The starting design was a 121-residue nanobody (VHH) that had no reliably predicted way of sitting on its target, a putative acyl carrier protein from Actinomycetes. All structures and changes in binding described here were computed, not measured.

Target sequence: MTTTSGRPDPTGTTPTADEVAGELLGFLEDRTKTTWERDQDLFAVGGMSSLFAMQLVVHLEKTYGIVISGADLMLDNFRTVDAMVRLVGRLAAPGEATGHAGG

Starting design: EVQLVESGGGLVQPGGSLTLSCAASGFTFSTSIMAWYRQAPGKKRELVAGINENGDTVYMDSVKGRFTISRDNAKNSVYLQMNSLRAEDTAVYYCARFQGFRDGGIMEYHWGQGTLVTVSS

Predicted complex (target, then binder):
């Protein structure tokens, strides 16, 4: 049970869809002071600011250890929490990230 | 043609300072989102700081209070003032243009070749 690695939690694996959704809903509520639903269109309420969109991309990359670039940066992947959950699940899965980015 | 040319990297002691510059051309600079990314050897690329057309800024937590991003629209340039440098700041730093999301399409971004910052005693 002793670990000296830089990892904070050795039981960490690919997060579940519900874990990702909960984390994202918390992030959004903290940043916007508004409670969101998983299927709510983030652009429908007057649009996401360009800076907020950048912060969202950075947050996902940092939190889940993924790289979001190229075709993955399309709006539909960020329109709802559910869309981002799917994106994270795809990019965090072993062996998926490089093949799909070739679009 | 979009071009982003970084400069100002070098070797600096811990606690030191550097100013990175990025000269931009080939697009309307004043309405673009600009950013600095960095990538250390064997590490993932990470956003360091971003600045939008209105001058609003964002920073990663580890650089807040030490780094300042700024822009000069008259010179089509973006800068990163780096103070209180630490060994963990060692990386290749990239200037980037973030074109934002596109309806139903691929979001486009561009970045330069990078400038190396080494923080070492």
């Amino acid at each position: 049970m002793t670990t000296t690695s830089g990892r904070p939690d050795p039981t960490g694996t690919t997060p579940t869809a519900d874990e990702v959704a909960g984390e994202l809903l918390g992030f959004l509520e903290d940043r916007t002071k508004t409670t969101w639903e998983r299927d709510q269109d983030l652009f429908a309420v007057g649009g996401m600011s360009s800076l907020f969109a950048m912060q969202l991309v950075v947050h996902l990359e940092k939190t889940y250890g993924i790289v979001i670039s190229g075709a993955d940066l399309m709006l539909d992947n960020f329109r709802t929490v559910d869309a981002m959950v799917r994106l994270v699940g795809r990019l965090a899965a072993p062996g998926e990230a490089t093949g799909h980015a070739g679009g | 043609e979009v071009q982003l040319v970084e400069s100002g990297g070098g070797l600096v002691q811990p606690g030191g300072s550097l100013t990175l510059s990025c000269a931009a051309s080939g697009f309307t600079f004043s309405t673009s989102i600009m950013a600095w990314y960095r990538q250390a050897p064997g590490k993932k690329r990470e956003l360091v700081a971003g600045i939008n057309e209105n001058g609003d800024t964002v920073y990663m937590d580890s650089v807040k209070g030490r780094f300042t991003i700024s822009r000069d629209n008259a010179k089509n340039s973006v800068y990163l003032q780096m103070n209180s440098l630490r060994a963990e700041d060692t990386a290749v730093y990239y200037c980037a243009r973030f074109q934002g999301f596109r309806d139903g399409g691929i979001m486009e971004y561009h970045w330069g070749q990078g400038t190396l910052v080494t923080v070492s005693s």

Residues are numbered sequentially along each chain, not by an antibody scheme. Each mutant was made from, and compared with, the best design so far, called the template.

## Mutant 1: N52L

The N52L mutant underperformed the template in predicted binding. The replacement put a greasy leucine where CDR2 had a small, polar amide. Neither design could be placed on the target with confidence, so no contact explained the drop. N52 stayed.

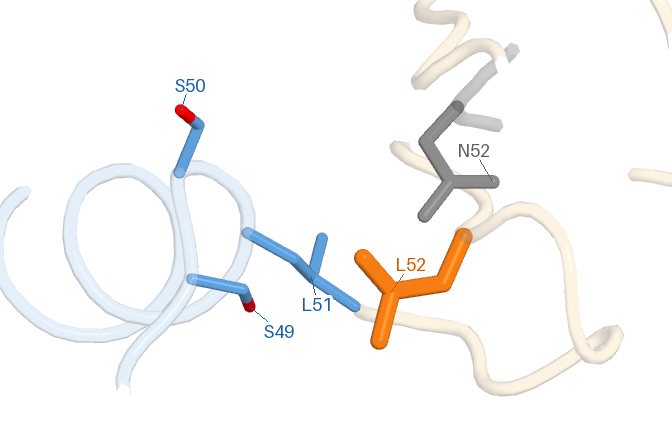
N52L near target S49, S50 and L51, with the old side chain gray, the new one orange and target residues blue. In every panel, a dashed line is a polar contact in that particular model; the description keeps to bonds found in a majority of the models.

## Mutant 2: T57I

T57I appeared to have no real effect on modelled binding. Isoleucine kept threonine's branched shape at this CDR2 position but gave up its hydroxyl. The binder's placement remained uncertain, and the template kept T57.

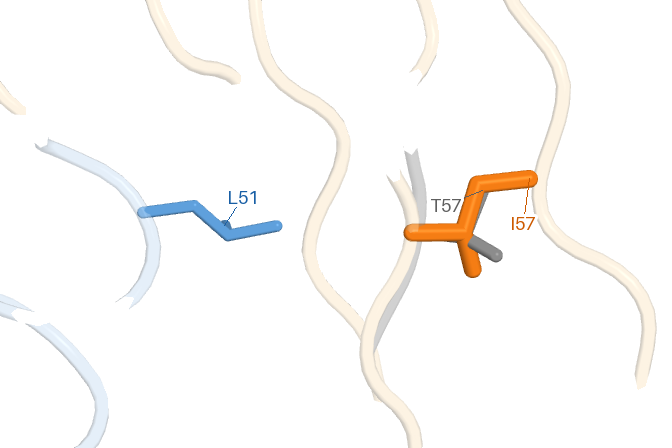
T57I near target L51, with the old binder laid onto the new pose.

## Mutant 3: Y109I

What Y109I did, basically, was leave predicted binding as it was. CDR3 traded an aromatic ring for a smaller aliphatic side chain, but with no settled pose before or after, the result said little about what this position could offer. Y109 was retained.

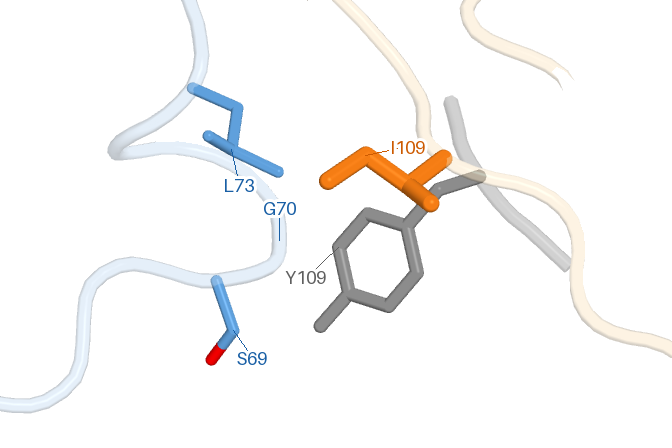
Y109I with target S69, G70 and L73.

## Mutant 4: I33V

Checked in silico, I33V looked like an upgrade. With this CDR1 side chain one carbon shorter, the binder took up a well-defined pose in which V33 rested against S50 and M54 on a target helix. Valine may have fitted where isoleucine crowded that helix, although the old pose was too uncertain to show a clash. This mutant became the template.

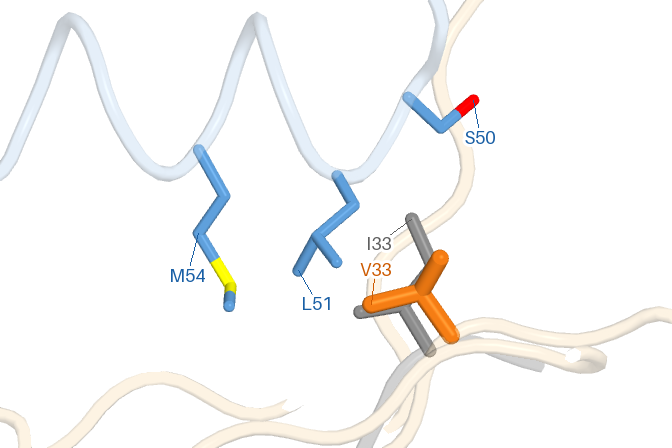
I33V with target S50, L51 and M54.

## Mutant 5: G100V

Introducing G100V raised the binder's predicted affinity by a large margin. In CDR3, G100 had only grazed target S50, whereas V100 packed against both S50 and L75. Elsewhere, binder Y109 gained contact with target M54. Valine probably filled space that glycine had left empty, and its more restricted backbone may also have steadied the loop. G100V was carried forward.

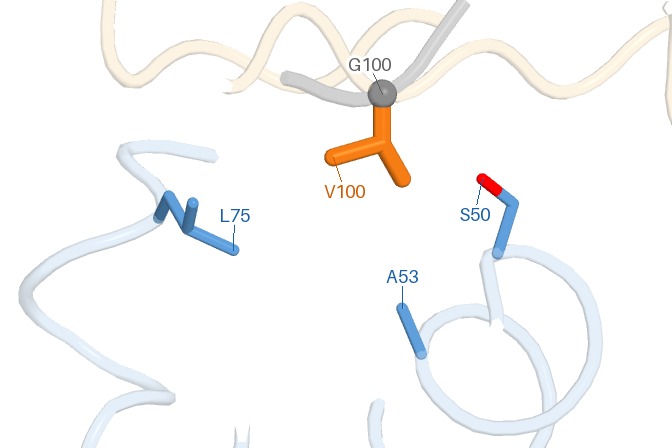
G100V with target S50, A53 and L75.

## Mutant 6: Y109V

The Y109V mutant's modelled binding fell far below the template's. The CDR3 tyrosine had lain against target M54, and with valine there the binder no longer had a dependable pose. Valine was plausibly too short to stand in for the ring. Y109I may have been harmless earlier because that template had no settled interface to lose. Y109 stayed.

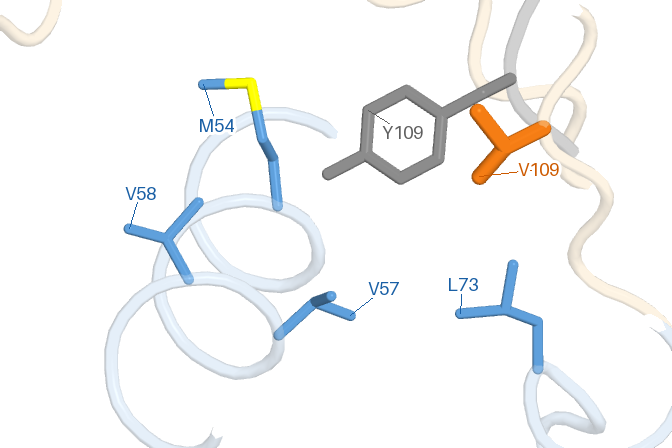
Y109V with target M54, V57, V58 and L73.

## Mutant 7: R102P

R102P appeared to impair predicted binding. R102, in CDR3, had formed a hydrogen bond to the backbone of M48 in a target loop. Proline made no lasting contact with the target, and binder V100 also lost its packing against target L75. Proline cannot donate a hydrogen bond and constrains the backbone, so it may have both removed an anchor and bent the loop. The template kept R102.

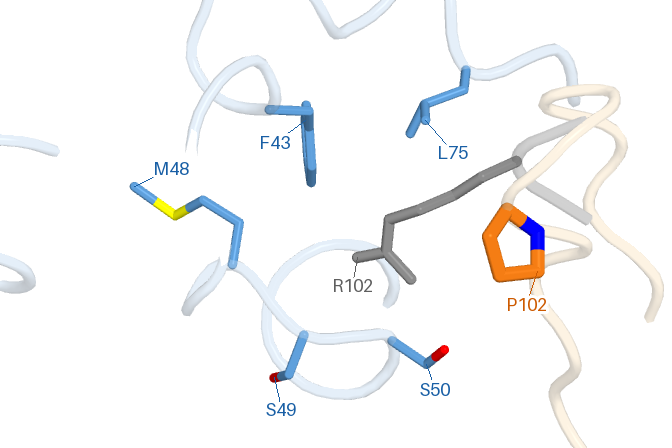
R102P with target F43, M48, S49, S50 and L75.

## Mutant 8: T57F

In essence, T57F left computed binding unchanged. The CDR2 threonine had merely brushed target L51, and the much larger phenylalanine did no more. Extra hydrophobic surface generally helps when it becomes buried, which seemed not to happen here. The replacement was not kept.

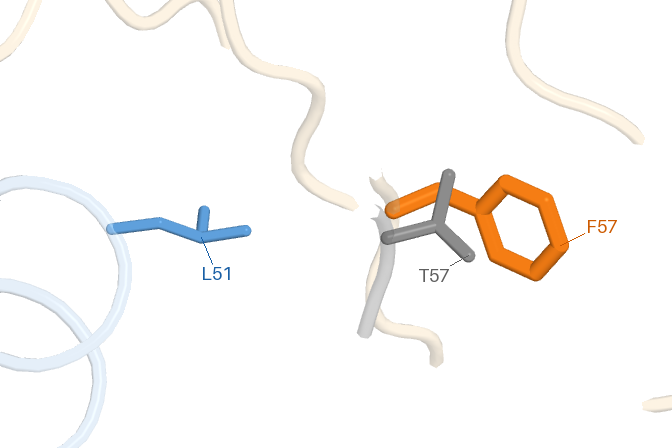
T57F with target L51.

## Mutant 9: N52D

On computational inspection, N52D looked like a step up. Asparagine and aspartate both packed against target L51 from CDR2, so the contacts did not explain the gain. The two have nearly the same shape, which pointed to the new negative charge or altered hydrogen bonding as a possible cause. D52 entered the template.

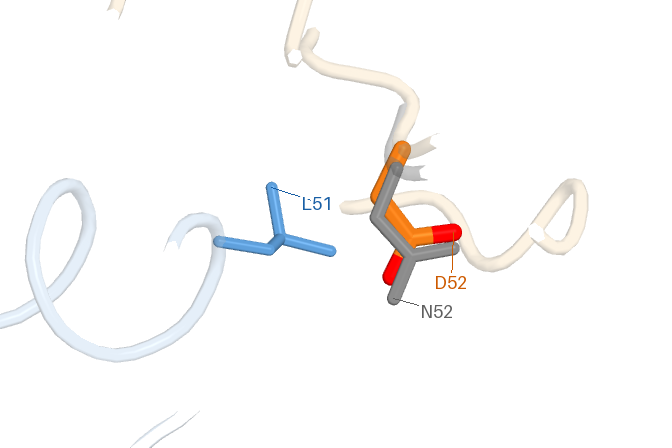
N52D with target L51.

## Mutant 10: G104T

Introducing G104T into CDR3 raised the expected affinity. Like glycine before it, threonine made only glancing contact with target M74, but nearby binder M107 now packed against that residue. The benefit was therefore probably indirect, with a less flexible backbone helping to present M107. This mutant became the template.

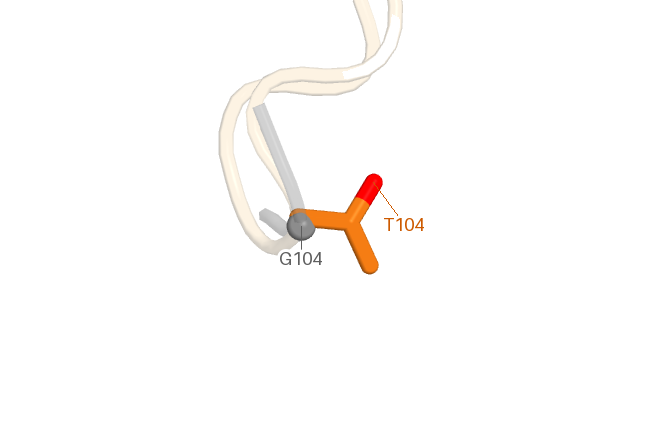
G104T, with no target residue close enough to be drawn.

## Mutant 11: G105Y

The G105Y mutant underperformed the template in modelled binding. The backbone hydrogen bond between this CDR3 position and target L75 survived, and the new ring packed against target L75 and R79. Binder Y109 also reached target L73. However, binder R102 lost its hydrogen bond to target M48, and binder M107 came away from target M74. Making room for the ring may have shifted the loop, costing more than the new contacts returned. G105 stayed.

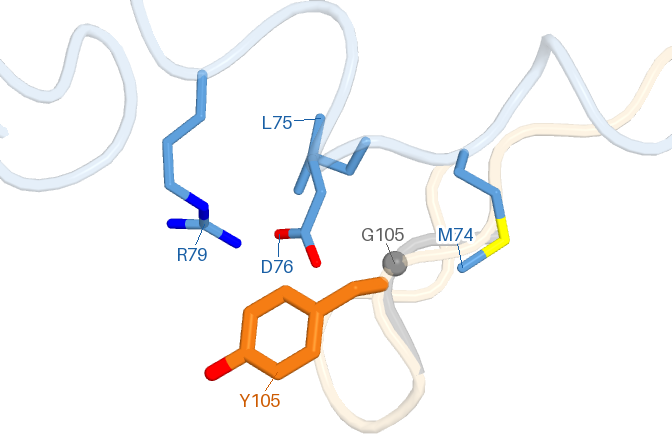
G105Y with target M74, L75, D76 and R79.

## Mutant 12: I51Y

I51Y seemed to make little difference to predicted binding. This CDR2 position only skimmed target L51, whether it held isoleucine or tyrosine, so the added ring and hydroxyl apparently found nothing to engage. The template kept I51.

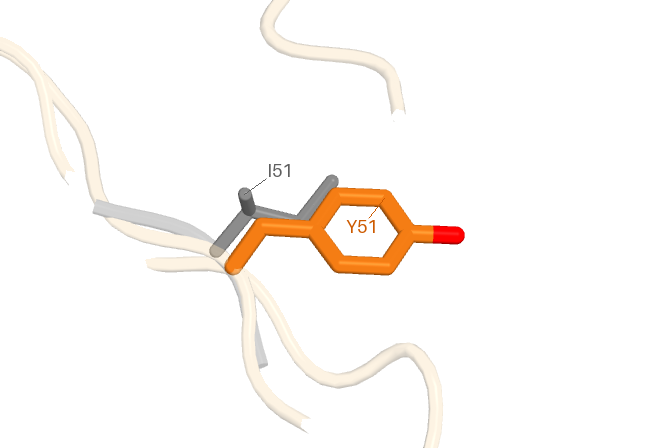
I51Y, with no target residue near enough to be shown.

## Mutant 13: T57L

What T57L did was leave modelled binding about where it had been. Leucine, like threonine, hardly reached target L51. With isoleucine and phenylalanine also neutral, this CDR2 position looked like a tolerant one on the rim of the interface. T57 was retained.

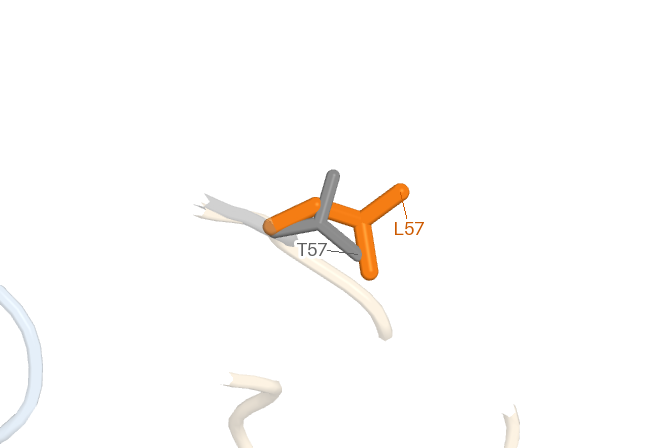
T57L, with no target residue within drawing range.

## Mutant 14: D52V

Checked in silico, D52V looked like a downgrade. Valine still packed against target L51, so no lost contact accounted for the result. Together with N52L and N52D, it suggested that this CDR2 position preferred a small polar side chain, even beside a hydrophobic target residue. D52 stayed.

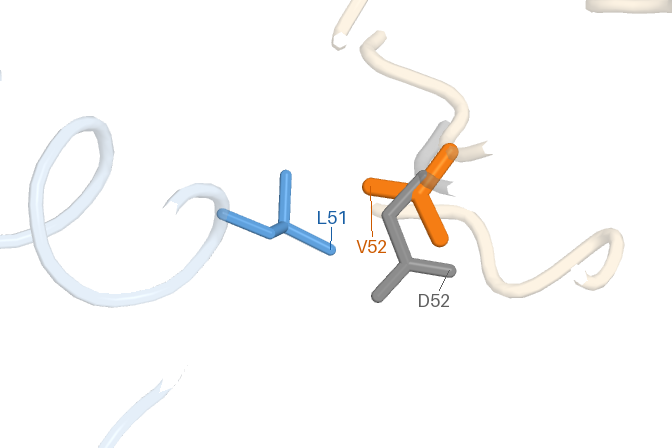
D52V with target L51.

## Mutant 15: M107T

Introducing M107T lowered predicted affinity sharply. From CDR3, M107 had nestled among target L73, M74, L75 and F78 while its backbone formed a hydrogen bond with that of L73. Threonine still touched L73 and bonded to its backbone, but lost the rest. Binder Y109 also switched from target M54 to L73. A short, polar side chain probably could not fill the hydrophobic patch that long, flexible methionine had occupied. The template kept M107.

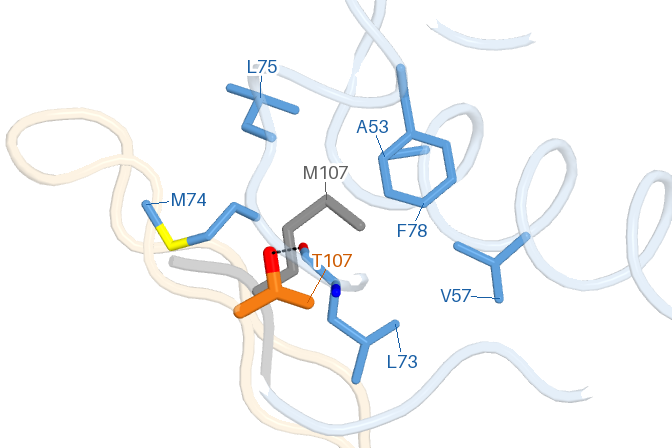
M107T with target A53, V57, L73, M74, L75 and F78.

## Mutant 16: I106R

The I106R mutant's predicted binding paralleled the template's. In CDR3, I106 had packed against target M74, while arginine only brushed L73 and M74. Losing that packing and adding a charge had little net effect, which suggested a partly exposed position. I106 was retained.

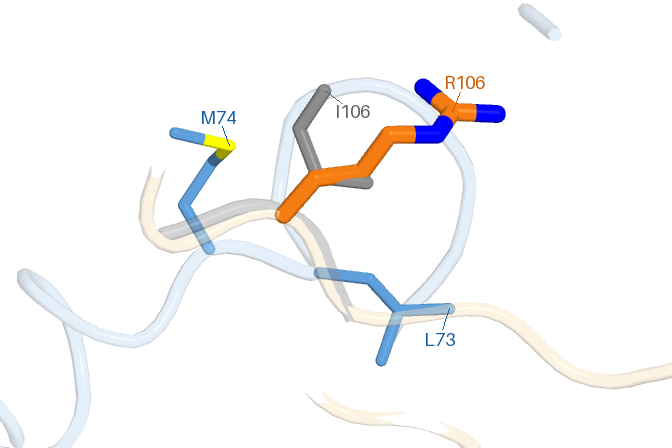
I106R with target L73 and M74.

## The final design

The best design overall was mutant 10, carrying I33V, N52D, G100V and G104T. It had a confidently modelled interface and far better predicted binding than the starting design.

Final design: EVQLVESGGGLVQPGGSLTLSCAASGFTFSTSVMAWYRQAPGKKRELVAGIDENGDTVYMDSVKGRFTISRDNAKNSVYLQMNSLRAEDTAVYYCARFQVFRDTGIMEYHWGQGTLVTVSS

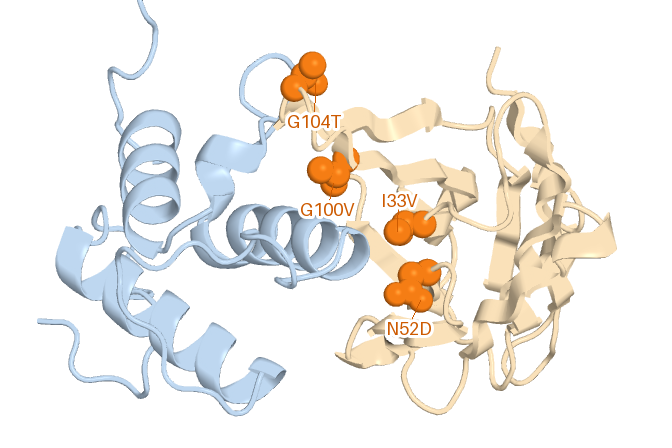
The whole final complex, with the target pale blue, the binder pale orange and the side chains that differ from the start as orange spheres.

## What this target wanted

The predictions favored hydrophobic coverage of two neighboring target surfaces. The first was the helix running from S50 to V58. Binder V33, A35, F98, Y109 and framework L47 gathered around its M54, while binder V33, D52 and V58 met its L51. Here the models preferred a compact valine at binder position 33, aspartate at 52 and a large tyrosine ring at 109.

The second surface comprised target L73, M74, L75 and F78. It favored a long hydrophobic side chain, methionine, at binder position 107, with valine at 100 bridging back to the first helix. Threonine at 104 seemed to help indirectly. Hydrogen bonds to the target's backbone completed the interface, running from binder G105 to L75, M107 to L73, R102 to M48 and framework K44 to G65. Binder A35, K44, L47, V58 and F98 were never varied, so their importance was inferred from contacts alone.

The predictions argued against shortening binder M107 or Y109 once the interface had formed, and against proline at 102, a bulky ring at 105 or an aliphatic side chain at 52. The replacements tried at 51, 57 and 106 changed little. Added bulk was favored only where it appeared to fill a gap or support CDR3 without disturbing the contacts already in place.